Engineer: The target is a bacterial HEPN domain-containing protein, possibly one domain of it, and the site is a mostly helical face.

Target sequence: MYPKEDLIHYRMDRARETLEEANLMYKNGYLHGAANRLYYACFYAVLALLARHDLSSSKHSGVMGLFNREFVKPGRIPLEMGKFYSRVFDARSEGDYADLLSEAEIEETDLDMAKRFIQSIEELIQE

Starting nanobody: DVQLQASGGGSVQAGGSLRLSCVASQNTGFLYSAGWYRQVPGSQRERVALIGGEITMYAGSVEGRFTISRDNAKNSIYLQMNNLKPEDSAVYYCRADYNDEYWGQGTQVTVSS

A model of the two together, with the target as the first chain:
Amino acid sequence: MYPKEDLIHYRMDRARETLEEANLMYKNGYLHGAANRLYYACFYAVLALLARHDLSSSKHSGVMGLFNREFVKPGRIPLEMGKFYSRVFDARSEGDYADLLSEAEIEETDLDMAKRFIQSIEELIQE
Amino acid sequence: DVQLQASGGGSVQAGGSLRLSCVASQNTGFLYSAGWYRQVPGSQRERVALIGGEITMYAGSVEGRFTISRDNAKNSIYLQMNNLKPEDSAVYYCRADYNDEYWGQGTQVTVSS
Repeated sequence: MYPKEDLIHYRMDRARETLEEANLMYKNGYLHGAANRLYYACFYAVLALLARHDLSSSKHSGVMGLFNREFVKPGRIPLEMGKFYSRVFDARSEGDYADLLSEAEIEETDLDMAKRFIQSIEELIQE
Repeated sequence: DVQLQASGGGSVQAGGSLRLSCVASQNTGFLYSAGWYRQVPGSQRERVALIGGEITMYAGSVEGRFTISRDNAKNSIYLQMNNLKPEDSAVYYCRADYNDEYWGQGTQVTVSS
């Protein structure tokens, strides 16, 4: 079991590493994998933020619910970031079971937005 | 939950070869991406290889000597390690990213000069 600070650092490191994987897959045309990695990069950052504030949920939807309620709604995270996370969450759910339809919508701008998303969370963690 | 079992480690002399295996308990364990990491006591875990779809990536220190591969029918990934060097000695861990991250328990590789 990690001490809390070590867990937060680990999760943020995983977020950045996972985004690197998403970029690699995108550049090489593996769009299904890129979409999967994009979502999980964001998810790991949110887990770190929740851990910083002693929040947790065993469900992906619970994690998103806590993030929206505790950070997006109060304005601690820009609304556009909350909308982005909800969009990639929905795309992940369809991609895991679908005939690869959701992968057709990933674009380079989504990778840029994920980078900004992770940076915003990192800044908030360090307040 | 996905459980990963890593095996294939052992002792070899420098210049030798080993093949590591990692088996997932469920079909979905390696569908998106997976990788091999290594750790020497007192150091942070280092990613040595990644596979996702048809894409592979290697740490510079192992490129040209190590090959990652996947066999979806056996829910397995492999790491073929050739021309082993003493600095390759470490515990090797496999990782799978499915609905969370999952790690194997590791397999020791020891390369003597």

Analyst: That face combines charged residues (R14, E17, E21, R37) with a more hydrophobic patch (L24, M25, Y30). Numbering is sequential along each chain. All structures and binding effects here are computed, not measured, and reflect how a structure prediction model judges the interface. Each mutant is compared with the reference, the best design so far.

Engineer: Binder L31 in CDR1 and G53 in CDR2 both graze target Y30. Is L31T/G53R likely to strengthen binding?

Analyst: No, it is predicted to weaken it greatly, and no reliable binding pose emerges. Arginine may not fit where glycine leaves room, though either edit could be responsible.

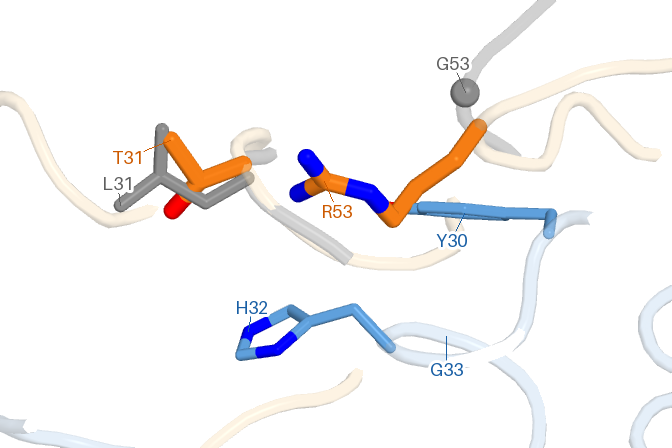
L31T/G53R near target Y30, H32 and G33, with old side chains gray, new ones orange and target residues blue. These views use one predicted model apiece and draw its polar contacts as dashes; the text follows the consensus of the predictions, so the two can differ.

Engineer: G29 in CDR1 has no stable contact, while N99 in CDR3 makes a backbone hydrogen bond to target H60. Does G29T/N99R gain or lose affinity?

Analyst: Neither; predicted affinity is about unchanged. T29 stays free, and R99 makes backbone bonds to target Y40 and H60. Such bonds may depend little on the side chain.

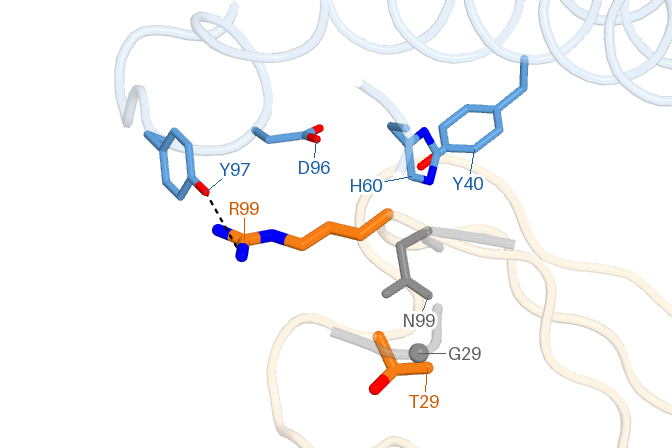
G29T/N99R with target Y40, H60, D96 and Y97.

Engineer: R95 in CDR3 forms a salt bridge with target E21, but lies near the like charges of R14 and R37. Is binding lost with R95E/N99F, which also alters the H60 partner?

Analyst: Yes, predicted binding declines sharply, with no dependable pose. Reversing the charge at 95 plausibly turns attraction to E21 into repulsion, although the phenylalanine may contribute.

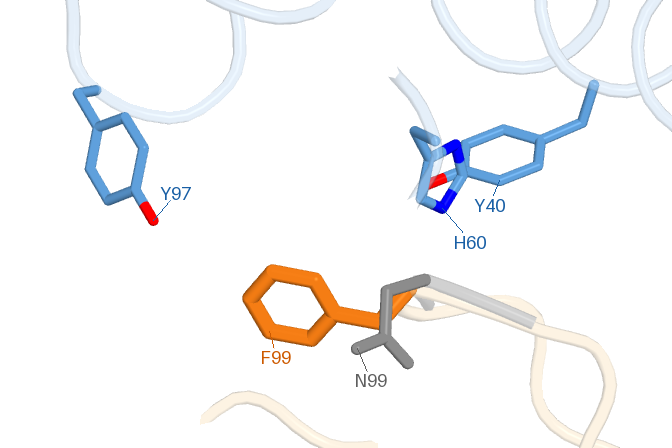
N99F with target Y40, H60 and Y97.

Engineer: I55 in CDR2 rests against target L24, M25, N28 and Y30, and Y98 in CDR3 has a backbone bond to target Y40. Does I55R/Y98I compromise binding?

Analyst: Yes, severely in the prediction, which cannot place the binder with confidence. Burying a charge in that hydrophobic patch would be costly, but this pair does not separate the edits.

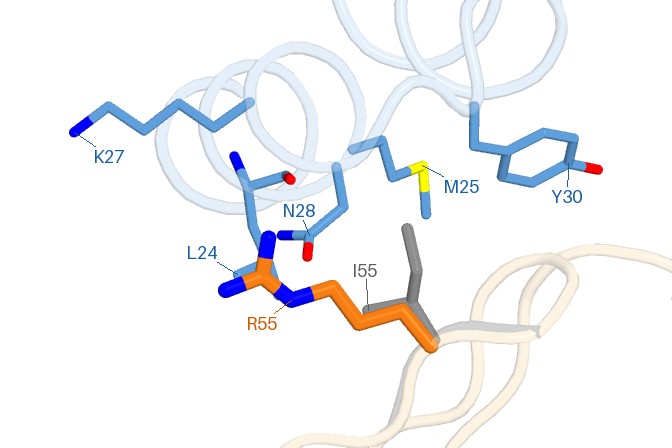
I55R with target L24, M25, N28 and Y30.

Engineer: Y32 in CDR1 lies against target H32 and N36, and D100 in CDR3 brushes target Y40. How should Y32L/D100Y rank?

Analyst: About level with the reference in predicted binding. L32 keeps only N36, Y100 meets target F43, and binder Y37 gains a hydrogen bond to target R14. The gains may offset the lost packing.

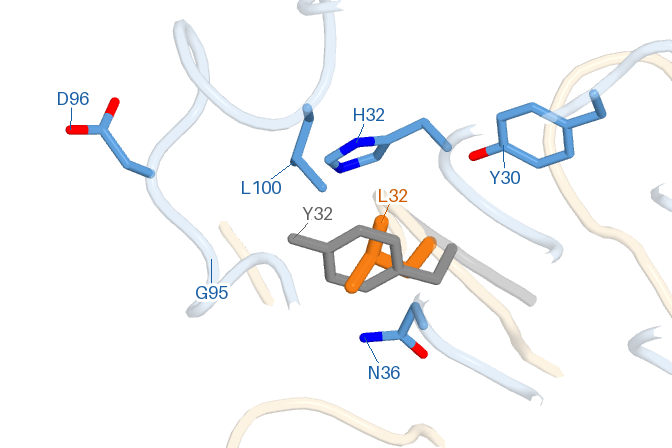
Y32L with target Y30, H32 and N36.

Engineer: I55V/Y98Q changes the residues facing the hydrophobic patch and target Y40 again. Is it a stronger binder?

Analyst: No, it is predicted to be roughly equivalent, in a shifted pose. V55 keeps target L24 and N28, and Q98 makes a backbone bond to target N36. Among other changes, binder Y37 loses target E17 while binder Q44 reaches target Y10. Valine may preserve enough hydrophobic contact.

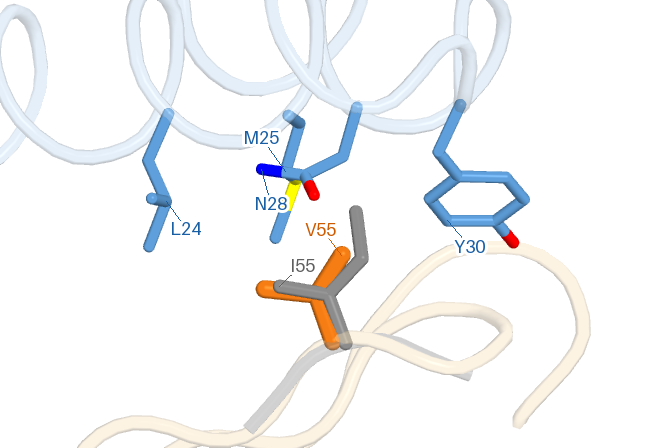
I55V with target L24, M25, N28 and Y30.

Engineer: S33 in CDR1 sits against target R37, and G52 in CDR2 skims target M25 and Y30. Is S33K/G52I likely to strengthen binding?

Analyst: No, it is expected to weaken it greatly, and the pose becomes uncertain. Both edits add bulk where space may be tight, and lysine would bring a positive charge toward R37.

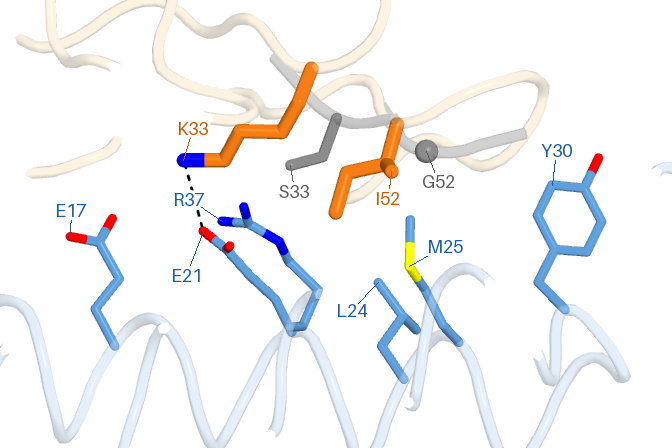
S33K/G52I with target E21, M25, Y30 and R37.

Engineer: G52W/R95Y replaces that same glycine and the arginine paired with target E21. Does it gain or lose affinity?

Analyst: It loses predicted affinity and has no trustworthy pose. Tryptophan could crowd the patch, and tyrosine cannot form the salt bridge; either might explain the loss.

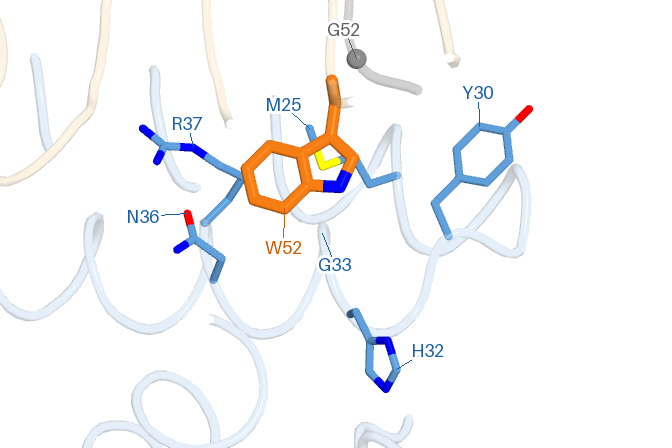
G52W with target M25, Y30, G33 and R37.

Engineer: L50 in CDR2 leans on target E21, and Y98 has its backbone bond to target Y40. Is binding lost with L50I/Y98I?

Analyst: No, it is predicted to be preserved. I50 still meets E21 and I98 only grazes Y40, while a few contacts disappear, including binder R47's salt bridge to target E17. Tolerance of Y98I here points to I55R as the likelier cause of the earlier loss.

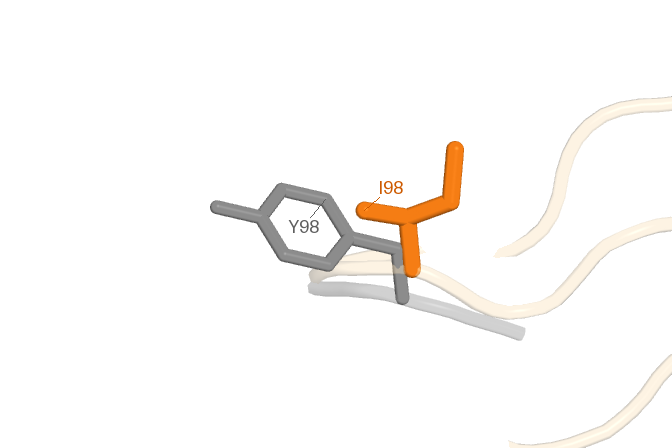
Y98I, with no target residue close enough to be drawn.

Engineer: E101 in CDR3 hydrogen-bonds to target Y10 and pairs with R14, while binder Y32 covers target H32 and N36. Does Y32N/E101F compromise binding?

Analyst: Yes, modelled binding is far worse, without a credible pose. Losing both a salt bridge and aromatic packing may loosen two parts of the interface at once.

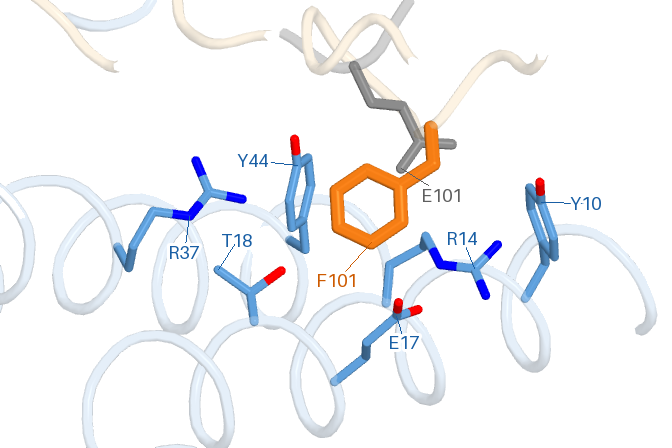
E101F with target Y10, R14, R37 and Y44.

Engineer: M57 in CDR2 touches target L24, and N99 has its backbone bond to target H60. Where does M57N/N99D rank?

Analyst: Above the reference in predicted binding, so both edits carry forward in a new reference. N57 still touches L24, and D99 only brushes target Y40 and H60. These contacts don't explain the gain, and neither edit can be credited alone.

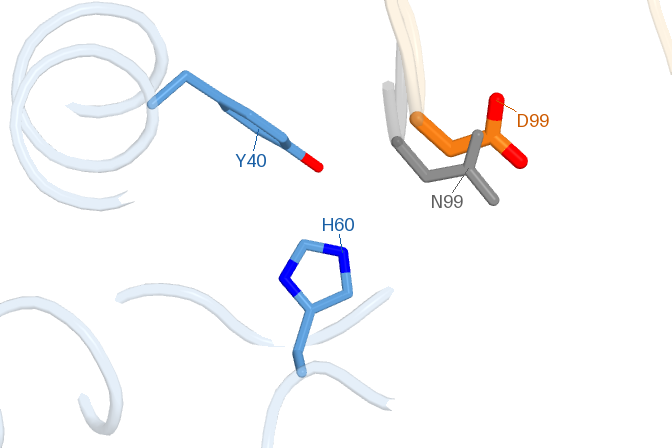
N99D with target Y40 and H60.

Engineer: G53 borders target Y30, and R95 still lies on target R14 and pairs with E21. Is G53N/R95S stronger than this reference?

Analyst: No, it is predicted to be much weaker, with no settled pose. Every mutant replacing R95 has lost ground, suggesting that its salt bridge matters, though each carries another edit.

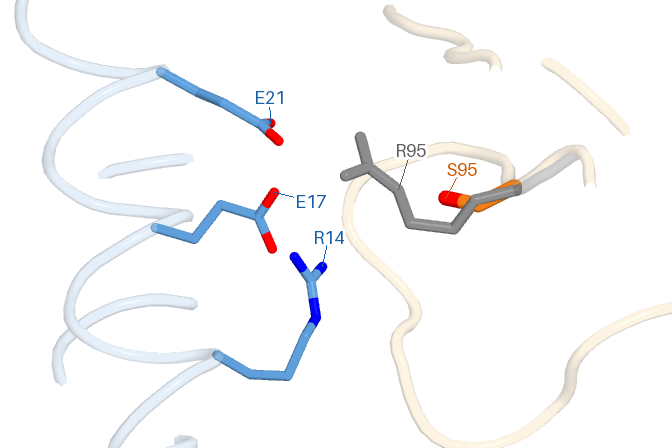
R95S with target R14, E17 and E21.

Engineer: G52 lightly touches target M25 and Y30, as D99 does target Y40 and H60. Is G52K/D99K likely to strengthen binding?

Analyst: No, computed binding falls steeply and the placement is unreliable. Since position 99 accepted arginine earlier, crowding at 52 seems the likelier cause, although losing the aspartate could matter too.

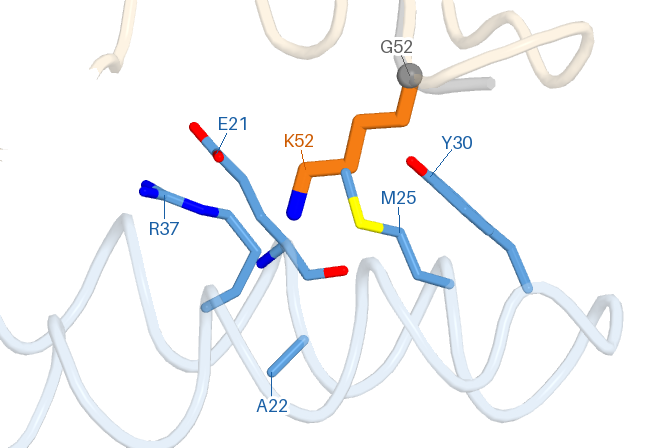
G52K with target E21, M25, Y30 and R37.

Engineer: S33 now hydrogen-bonds to target E21 as well as touching R37. D97 in CDR3 forms salt bridges with target R14 and R37. Does S33W/D97Y gain or lose affinity?

Analyst: It loses a great deal of predicted affinity, and no clear pose remains. The two target arginines would lose a shared counter-charge, and the large rings may not fit.

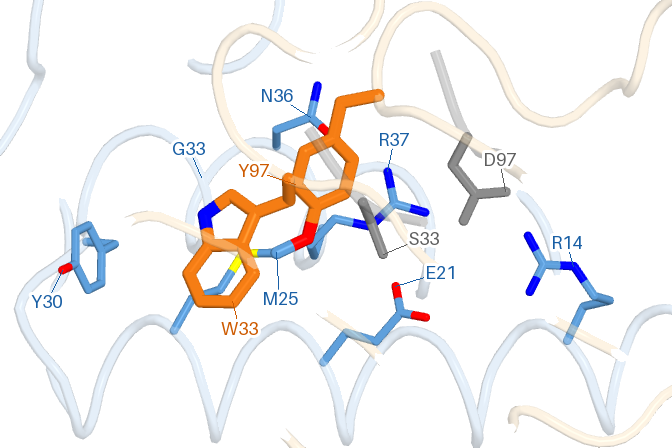
S33W/D97Y with target R14, E21, N36 and R37.

Engineer: L50 rests on target E21, and Y98 now just skims target N36 and Y40. Is binding lost with L50Y/Y98G?

Analyst: Yes, predicted binding declines. Yet Y50 still meets E21, G98 makes a backbone bond to Y40, and binder W103 gains packing against target Y10, so the contacts don't account for it. Tyrosine's bulk or a more flexible CDR3 might.

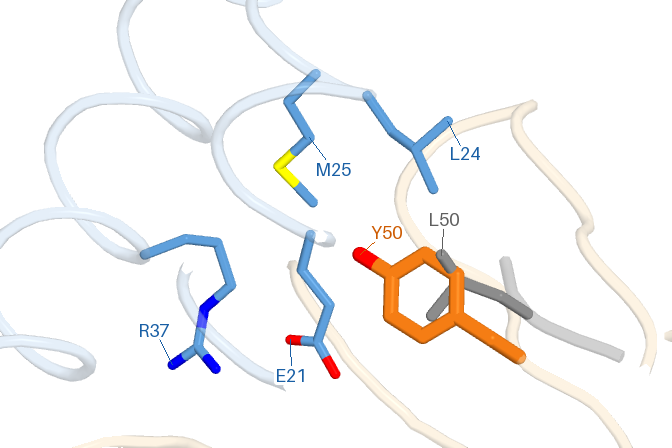
L50Y with target E21, L24, M25 and R37.

Engineer: G53N/E101T changes the glycine beside target Y30 and the glutamate holding target Y10 and R14. Does it compromise binding?

Analyst: Yes, heavily in the model, leaving the pose in doubt. Threonine is shorter than glutamate and uncharged, so it cannot replace the salt bridge. G53N also appears in an earlier large loss and may share the blame.

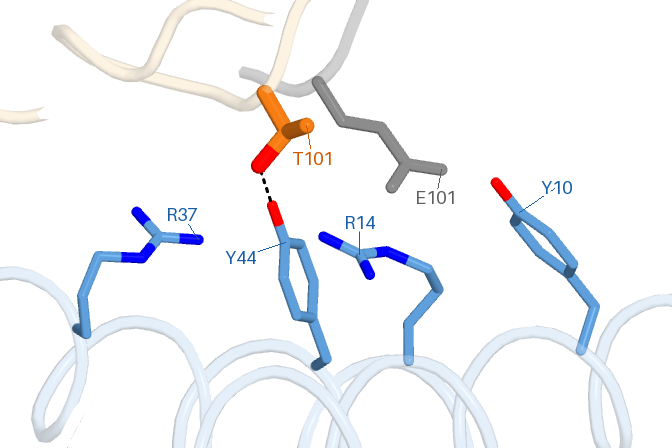
E101T with target Y10, R14, R37 and Y44.

Engineer: G53Y/D97P replaces that glycine again, along with the aspartate bridging target R14 and R37. How should it rank?

Analyst: Far below the reference in predicted binding, with no convincing pose. Proline removes the charge and constrains the backbone, while tyrosine may crowd CDR2. Their effects can't be separated.

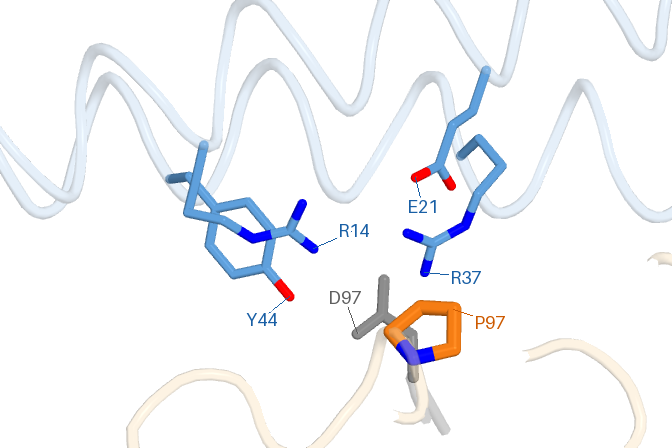
D97P with target R14, E21, R37 and Y44.

Engineer: G29 still has no lasting contact, and Y32 lies against only target N36 in this reference. Is G29S/Y32W a stronger binder?

Analyst: Yes, it is predicted to be stronger, and it becomes the reference. S29 stays free, while W32 spans target H32, G33 and N36. Binder R95 gains a salt bridge to target E17, and binder S33 loses its packing with target R37. The broader ring plausibly covers the helix better, though a contribution from serine isn't excluded.

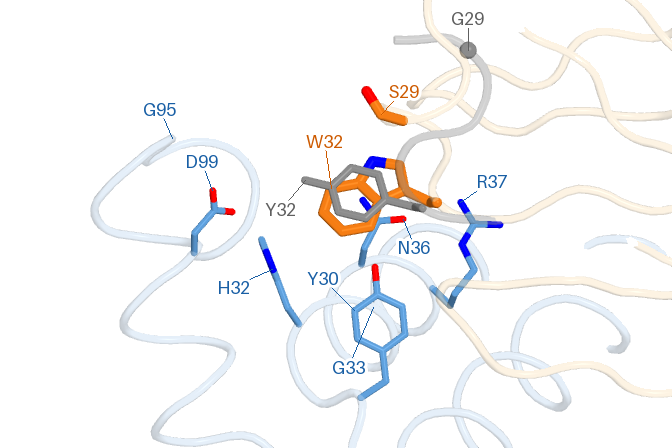
G29S/Y32W with target H32, G33, N36 and R37.

Engineer: Which design is best overall?

Analyst: The one carrying G29S/Y32W/M57N/N99D. Its predicted binding is far better than the starting design's, and its interface is modelled with confidence.

Final sequence: DVQLQASGGGSVQAGGSLRLSCVASQNTSFLWSAGWYRQVPGSQRERVALIGGEITNYAGSVEGRFTISRDNAKNSIYLQMNNLKPEDSAVYYCRADYDDEYWGQGTQVTVSS

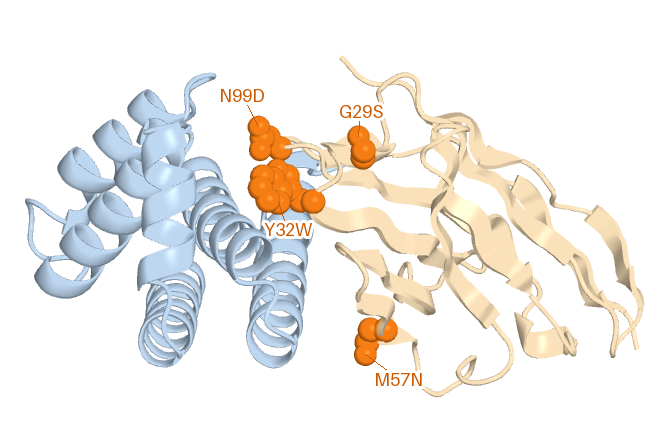
The whole final complex, target pale blue and binder pale orange, with side chains that differ from the start as orange spheres.

Engineer: What does this target want from a binder?

Analyst: The predictions favor matched charges in CDR3: arginine at 95 for target E17 and E21, aspartate at 97 for target R14 and R37, and glutamate at 101 for target R14 and Y10. In the framework, binder Y37, R47 and W103 add polar contacts to target E17, E21 and Y10, respectively.

Around that core, they favor a broad aromatic at 32 and aliphatic side chains at 50 and 55, the latter facing the hydrophobic patch. Asparagine at 57 and aspartate at 99 are favored as a pair, while 98 tolerates some variety.

They argue against enlarging binder S33, G52 or G53, putting a positive charge at 55, or removing the charges at 95, 97 and 101. Because the edits all come in pairs, each of these single-position preferences remains an inference.